# An antibody Fv against ribosomal protein uL29

The surface covered by this antibody Fv is largely helical, with a short loop beside it, and mixes charged and small polar side chains with hydrophobic ones. It belongs to the large ribosomal subunit protein uL29 from the Patescibacteria group. All structures and outcomes described here are computed predictions, and none has been measured.

Target sequence: MPKKHSLTEKNPSELTEMLSKQREELRTLRFAAAGARPKDSSAPKKARKQIARILTELHSRAIN

Starting design: VH: QVQLVQSGAEVKKPGASVKVSCKAFGYNFTVHDLHWVRQAPGQGLEWVGWIVISDAIIKYAQKFQGRVTMTRDTSISTAYMELSRLRSDDTAVYYCARLVSPSSPDGVDVWGQGTMVTVSS VL: DIQMTQSPSSVSASVGDRVTIACRASQDVRKYLNWYQQRPGKAPQLLIYAASNLQSGVPSRFSGSGSGTDFTLTINSLQPEDFATYYCQQDWKLPVTFGGGTKLEIK

Binder residues are marked HC (heavy chain) or LC (light chain), and unmarked residues belong to the target. Numbering is sequential along each chain and follows no antibody scheme. Each variant is compared with the parent sequence, meaning the best design at that point.

## The light chain around target Asn11

LC Trp92Phe shrinks a CDR-L3 aromatic that rests against Asn11. The swap is evaluated for its effect on binding, and the predicted call is unfavorable. The variant cannot be placed on the target with confidence, so its contacts are unknown. The broader indole may offer packing that a phenyl ring cannot.

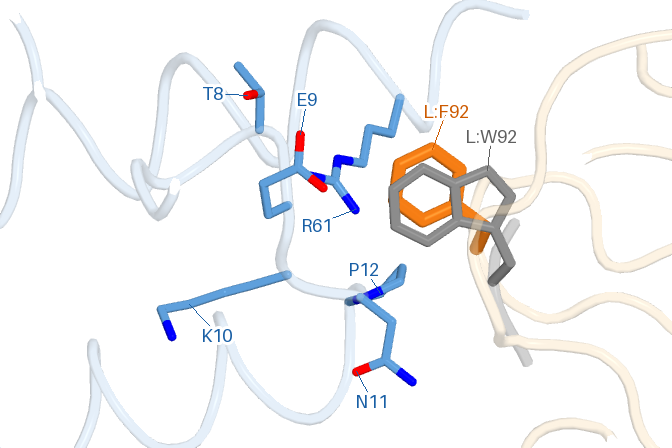
LC Trp92Phe is shown near target Glu9, Lys10 and Asn11, with the old side chain gray, the new one orange and target residues blue. The close-ups each come from a single predicted structure, whose polar contacts are dashed; only those that persist from model to model count as bonds in the text.

LC Tyr32Asn replaces a CDR-L1 residue that lies against Asn11 and Glu14 and hydrogen-bonds to Glu14 and the Glu9 backbone. Set against the parent sequence, its modelled binding is judged worse. Again no reliable pose emerges. Asparagine probably lacks the reach and flat surface to do both jobs, and the starting design is retained.

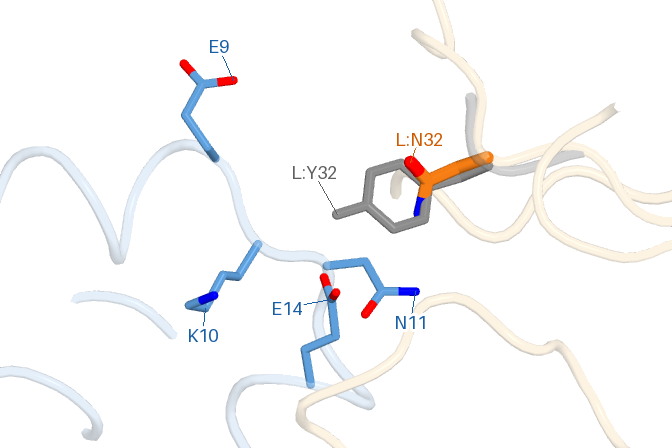
LC Tyr32Asn is laid onto the earlier pose, beside target Glu9, Asn11 and Glu14.

## The heavy chain along the helix from Ser13 to Glu24

HC Asp55Glu lengthens a CDR-H2 acid that packs against Arg23 and forms a salt bridge with it. Per the model, binding moves sharply upward, and the swap enters the parent sequence. Glutamate keeps these interactions and also reaches Leu19, suggesting that the extra methylene adds hydrophobic contact without sacrificing the charge pair. Elsewhere, HC Ser104 gains a hydrogen bond to Glu17, while HC Asp33 trades its hydrogen bond to Thr16 for packing against Ser13.

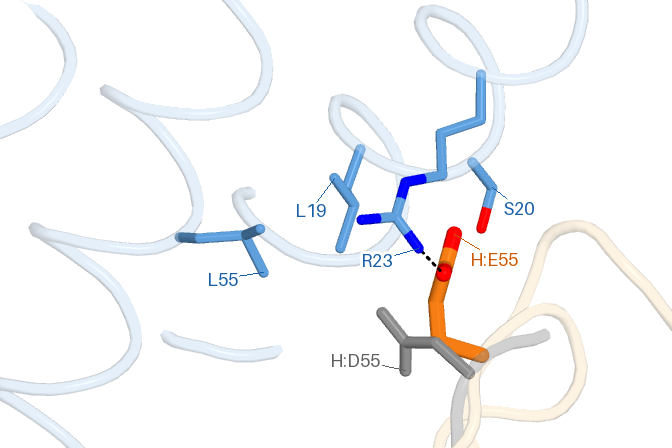
HC Asp55Glu is shown with target Leu19, Ser20, Arg23 and Leu55.

HC Ser101Val removes a CDR-H3 hydroxyl that hydrogen-bonds to Glu17. The computed outcome is positive for binding, and the swap is carried forward. Valine settles against Ser13, Glu14 and Glu17, while HC Lys59 gains contact with Ile63 and HC Asp33 loses its packing against Ser13. Even acidic side chains have nonpolar stems, and covering them is plausibly worth more here than the hydrogen bond.

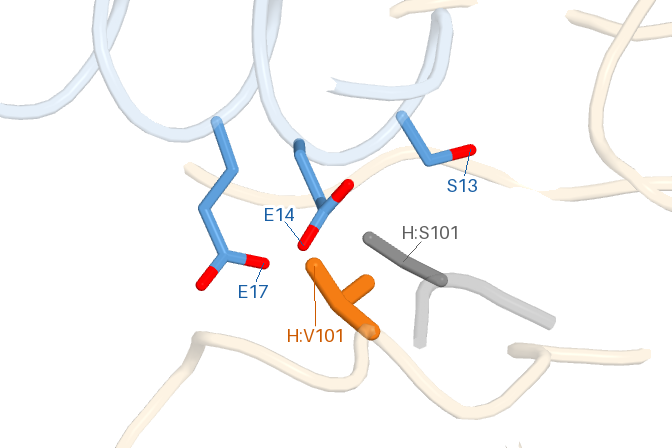
HC Ser101Val is shown with target Ser13, Glu14 and Glu17.

HC Val31Ala trims a CDR-H1 side chain lying against Lys21 and Glu24. The predicted effect on binding is neutral, so valine stays. Alanine only grazes Glu17. HC Glu55 gains a hydrogen bond to Ser20, but the HC Asn28 hydrogen bond to Glu24, the HC Asp106 salt bridge to Lys21 and the HC Lys59 contact with Ile63 disappear. These changes may offset one another or simply matter little.

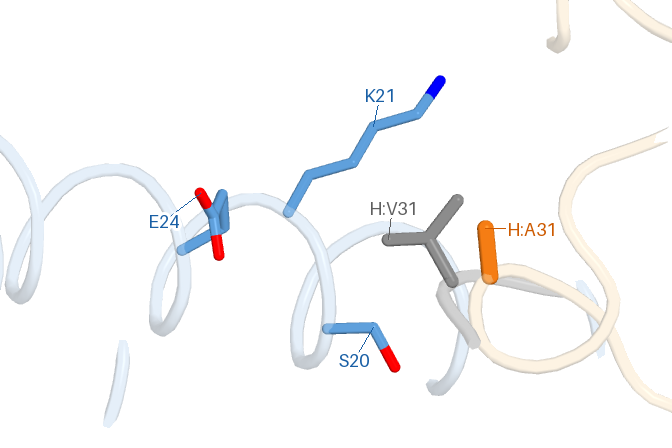
HC Val31Ala is shown with target Ser20, Lys21 and Glu24.

## The heavy chain at the target's C-terminus and near Ser13

HC Ile57Ser puts a small polar residue where CDR-H2 packs against the terminal Asn64. Its predicted binding is judged worse than that of the parent sequence, and it is set aside. Serine scarcely reaches Asn64, and HC Lys59 loses both its hydrogen bond to the Ala62 backbone and its contact with Ile63, although HC Asp33 regains its bond to Thr16. Hydrophobic bulk here may help seat the loop against the end of the target.

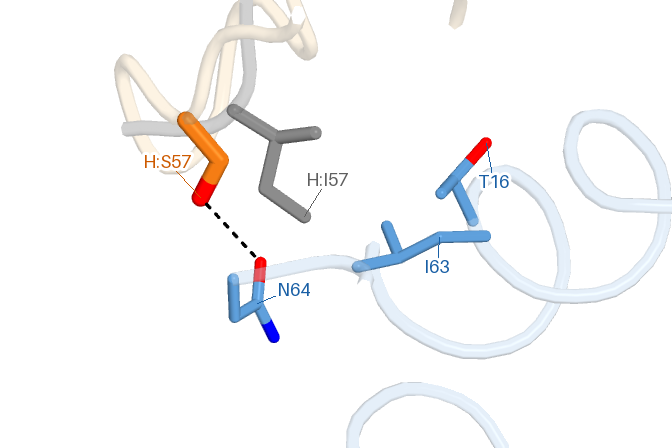
HC Ile57Ser is shown with target Thr16, Ile63 and Asn64.

HC His35Phe alters a CDR-H1 residue that only brushes Ser13. Modelled binding moves steeply downward, and histidine is kept. Phenylalanine makes no lasting target contact. HC Val101 leaves Ser13, and hydrogen bonds from HC Asn28 to Glu24 and HC His32 to Glu17 vanish, while HC Glu55 gains one to Ser20. So little direct contact cannot explain the loss; histidine may instead support the neighboring loops through polar interactions unavailable to phenylalanine.

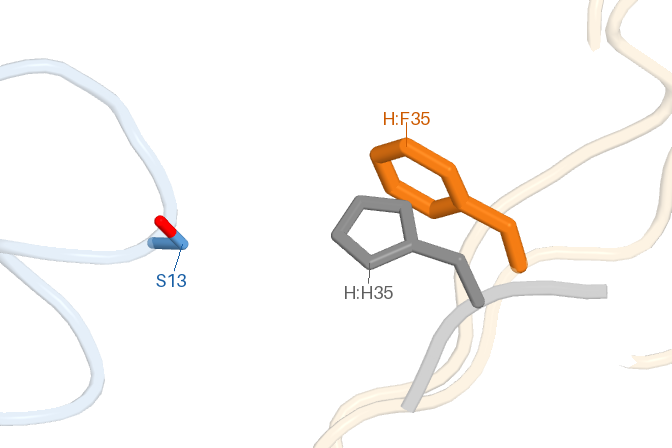
HC His35Phe is shown with target Ser13.

HC Lys59Phe replaces the CDR-H2 lysine that hydrogen-bonds to the Ala62 backbone and leans on Ile63. The computed outcome is strongly negative for binding, and the parent sequence stands. The ring touches Ala62 but cannot supply the hydrogen bond. HC Trp50 loses contact with Ile63, HC Asp33 switches its hydrogen bond from Ser13 to Thr16, and HC Val31 meets Ser20. A helix's C-terminal end exposes backbone carbonyls, which probably suits a positively charged donor such as lysine.

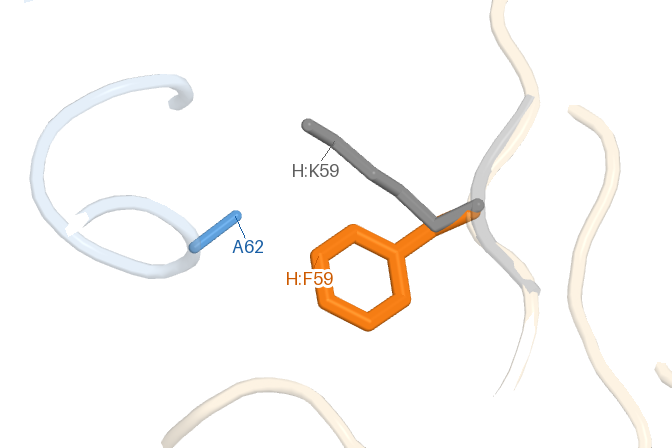
HC Lys59Phe is shown beside target Ala62, with the old binder laid onto the new pose.

## CDR-H3 and CDR-H2 on either side of the site

HC Asp106Gly removes a CDR-H3 acid that forms a salt bridge with Lys21 but also sits near the like charge of Glu17. The predicted call on binding is highly unfavorable, so aspartate remains. Glycine has no stable target contact, and the pose shifts. HC Pro102 meets Glu17, HC Pro105 meets Glu14 and HC Glu55 bonds to Ser20, while HC Asn28, HC His32 and HC Asp33 lose hydrogen bonds to Glu24, Glu17 and Ser13, respectively. The missing salt bridge and a more flexible loop may together outweigh any relief from repulsion.

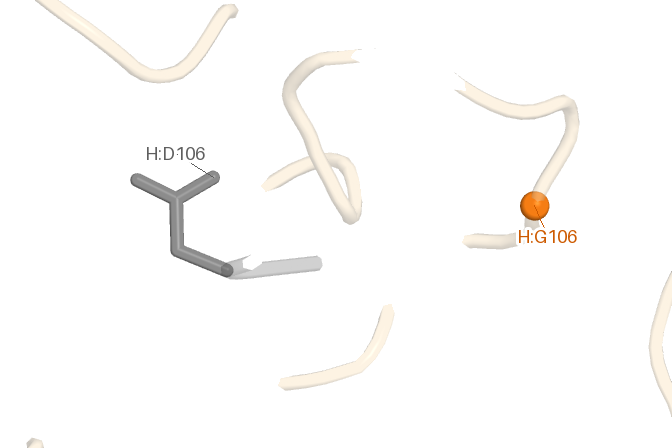
HC Asp106Gly is shown with the old binder laid onto the new pose.

HC Ile57Leu moves the branch point of the side chain resting on Asn64. Its modelled binding is judged equivalent to that of the parent sequence, which keeps isoleucine. Leucine holds Asn64 and also touches Ile63. Taken with the serine variant, this suggests that hydrophobic size matters more than exact shape.

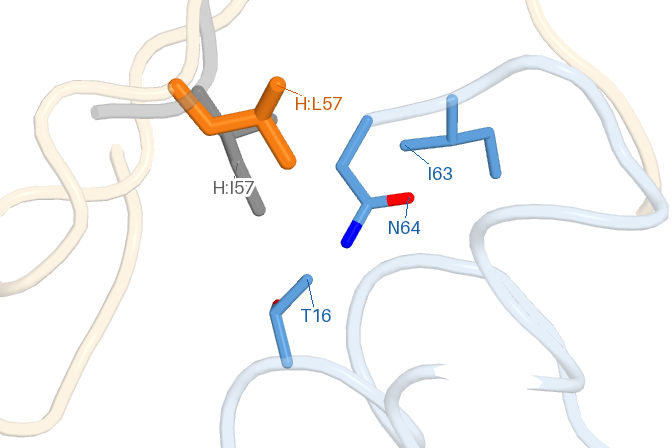
HC Ile57Leu is shown with target Thr16, Ile63 and Asn64.

HC Asp109Ala neutralizes a CDR-H3 residue with no persistent target contact. Per the model, binding moves upward, and this variant becomes the parent sequence. Alanine does not engage the target either. HC Val31 now packs against Ser20 and HC Asp33 against Ser13 and Thr16, whereas HC Trp50 leaves Thr16 and the hydrogen bonds from HC Asn28 to Glu24 and HC His32 to Glu17 lapse. Direct contacts do not explain the gain, which might reflect altered loop shape or less negative charge facing an acidic patch.

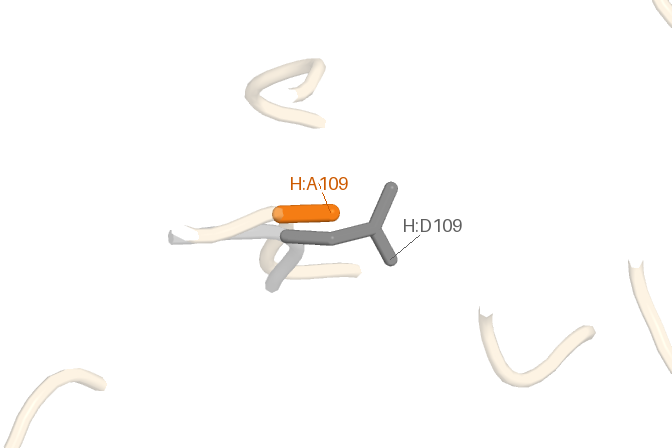
HC Asp109Ala is shown with the old binder laid onto the new pose.

## The helix around target Leu58 and Arg61

LC Lys93Arg changes a CDR-L3 residue that has no regular partner on the target. The computed outcome is flat for binding, and the swap is not adopted. Arginine hydrogen-bonds to the Thr8 backbone and packs against Arg61, but repulsion from that positive side chain may cancel the benefit.

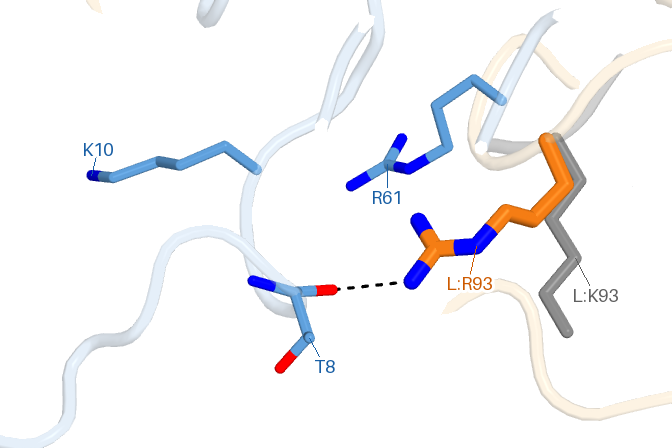
LC Lys93Arg is shown with target Thr8, Lys10 and Arg61.

HC Ile57Thr replaces an isoleucine that, in the current parent sequence, lies against Leu58 and His59. The predicted call on binding is unfavorable, and isoleucine stays. Threonine makes only glancing contact with Leu58, His59 and Ala62. It shares isoleucine's branching but, like serine, appears too short and polar for this surface.

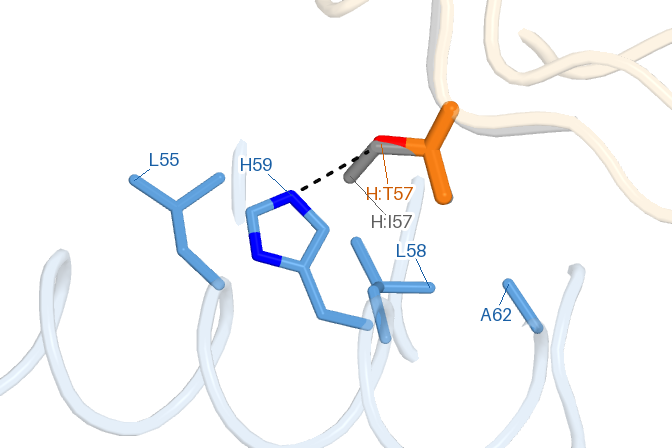
HC Ile57Thr is shown with target Leu55, Leu58, His59 and Ala62.

## CDR-H1 and target Ser20

HC Val31Ala recurs in the current parent sequence, where valine rests against Ser20. Its predicted binding is judged equivalent, and valine is retained. Alanine just skims Thr16, Glu17 and Ser20. Matching results in both backgrounds suggest that this valine's packing contributes little.

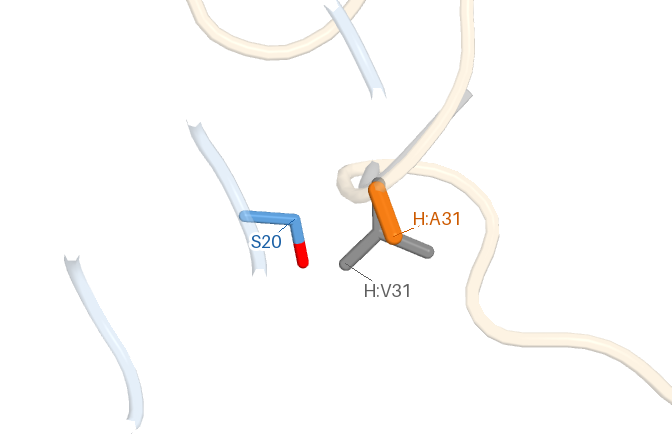
HC Val31Ala is shown with target Ser20.

HC Asn28Thr alters a CDR-H1 residue that no longer contacts the target consistently. Modelled binding moves neither up nor down, leaving the parent sequence unchanged. Threonine finds no steady partner either, which probably explains the tolerance.

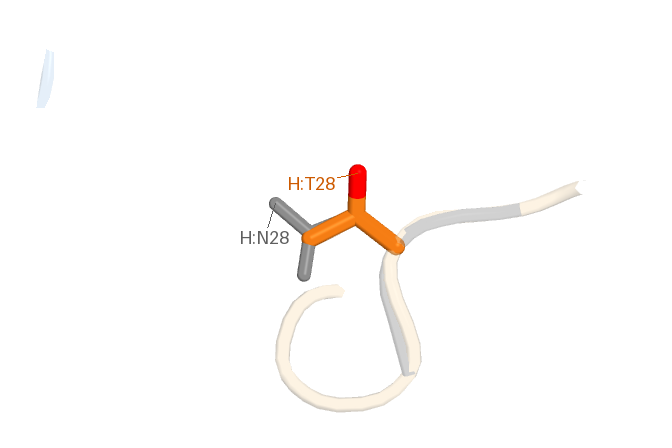
HC Asn28Thr is shown in close-up.

## The interface as a whole

The best design combines HC Asp55Glu, HC Ser101Val and HC Asp109Ala, and is predicted to bind far better than the starting design, with a confidently modelled interface.

Final design: VH: QVQLVQSGAEVKKPGASVKVSCKAFGYNFTVHDLHWVRQAPGQGLEWVGWIVISEAIIKYAQKFQGRVTMTRDTSISTAYMELSRLRSDDTAVYYCARLVVPSSPDGVAVWGQGTMVTVSS VL: DIQMTQSPSSVSASVGDRVTIACRASQDVRKYLNWYQQRPGKAPQLLIYAASNLQSGVPSRFSGSGSGTDFTLTINSLQPEDFATYYCQQDWKLPVTFGGGTKLEIK

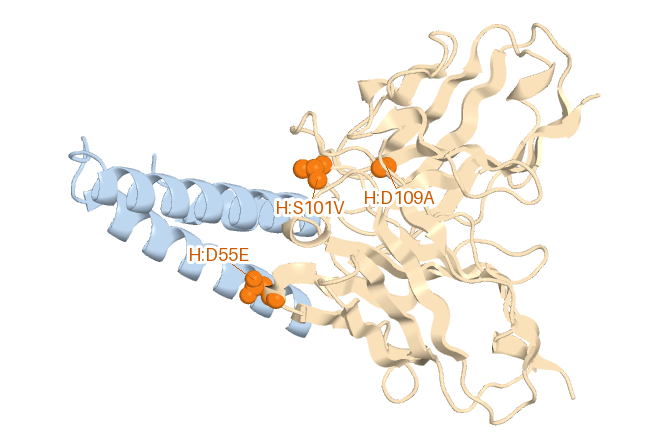
The final complex is shown with the target pale blue, the binder pale orange and the side chains that differ from the start as orange spheres.

Along the helix from Ser13 to Arg23, the predictions favor nonpolar packing combined with well-placed polar groups. Glutamate at HC 55 pairs with Arg23 while reaching Leu19 and Leu55, and a compact hydrophobe at HC 101 covers Ser13, Glu14 and Glu17. HC Asp33 and HC Ser104 add hydrogen bonds to Ser13 and Glu17, though neither is varied here.

On the C-terminal helix, they favor a large aliphatic residue at HC 57 and lysine at HC 59 to bond with the Ala62 backbone, with further packing from HC Trp50 and LC Leu94. Around the Asn11 loop, they favor keeping the large aromatics LC Tyr32 and LC Trp92. Away from direct contact, alanine is preferred to aspartate at HC 109, while HC 28, HC 31 and LC 93 tolerate the swaps tried.

The predictions argue against shrinking those light-chain aromatics, placing small polar residues at HC 57 or putting phenylalanine at HC 59. They also strongly disfavor phenylalanine for HC His35 and glycine for HC Asp106, even though neither position is among the final design's main contacts.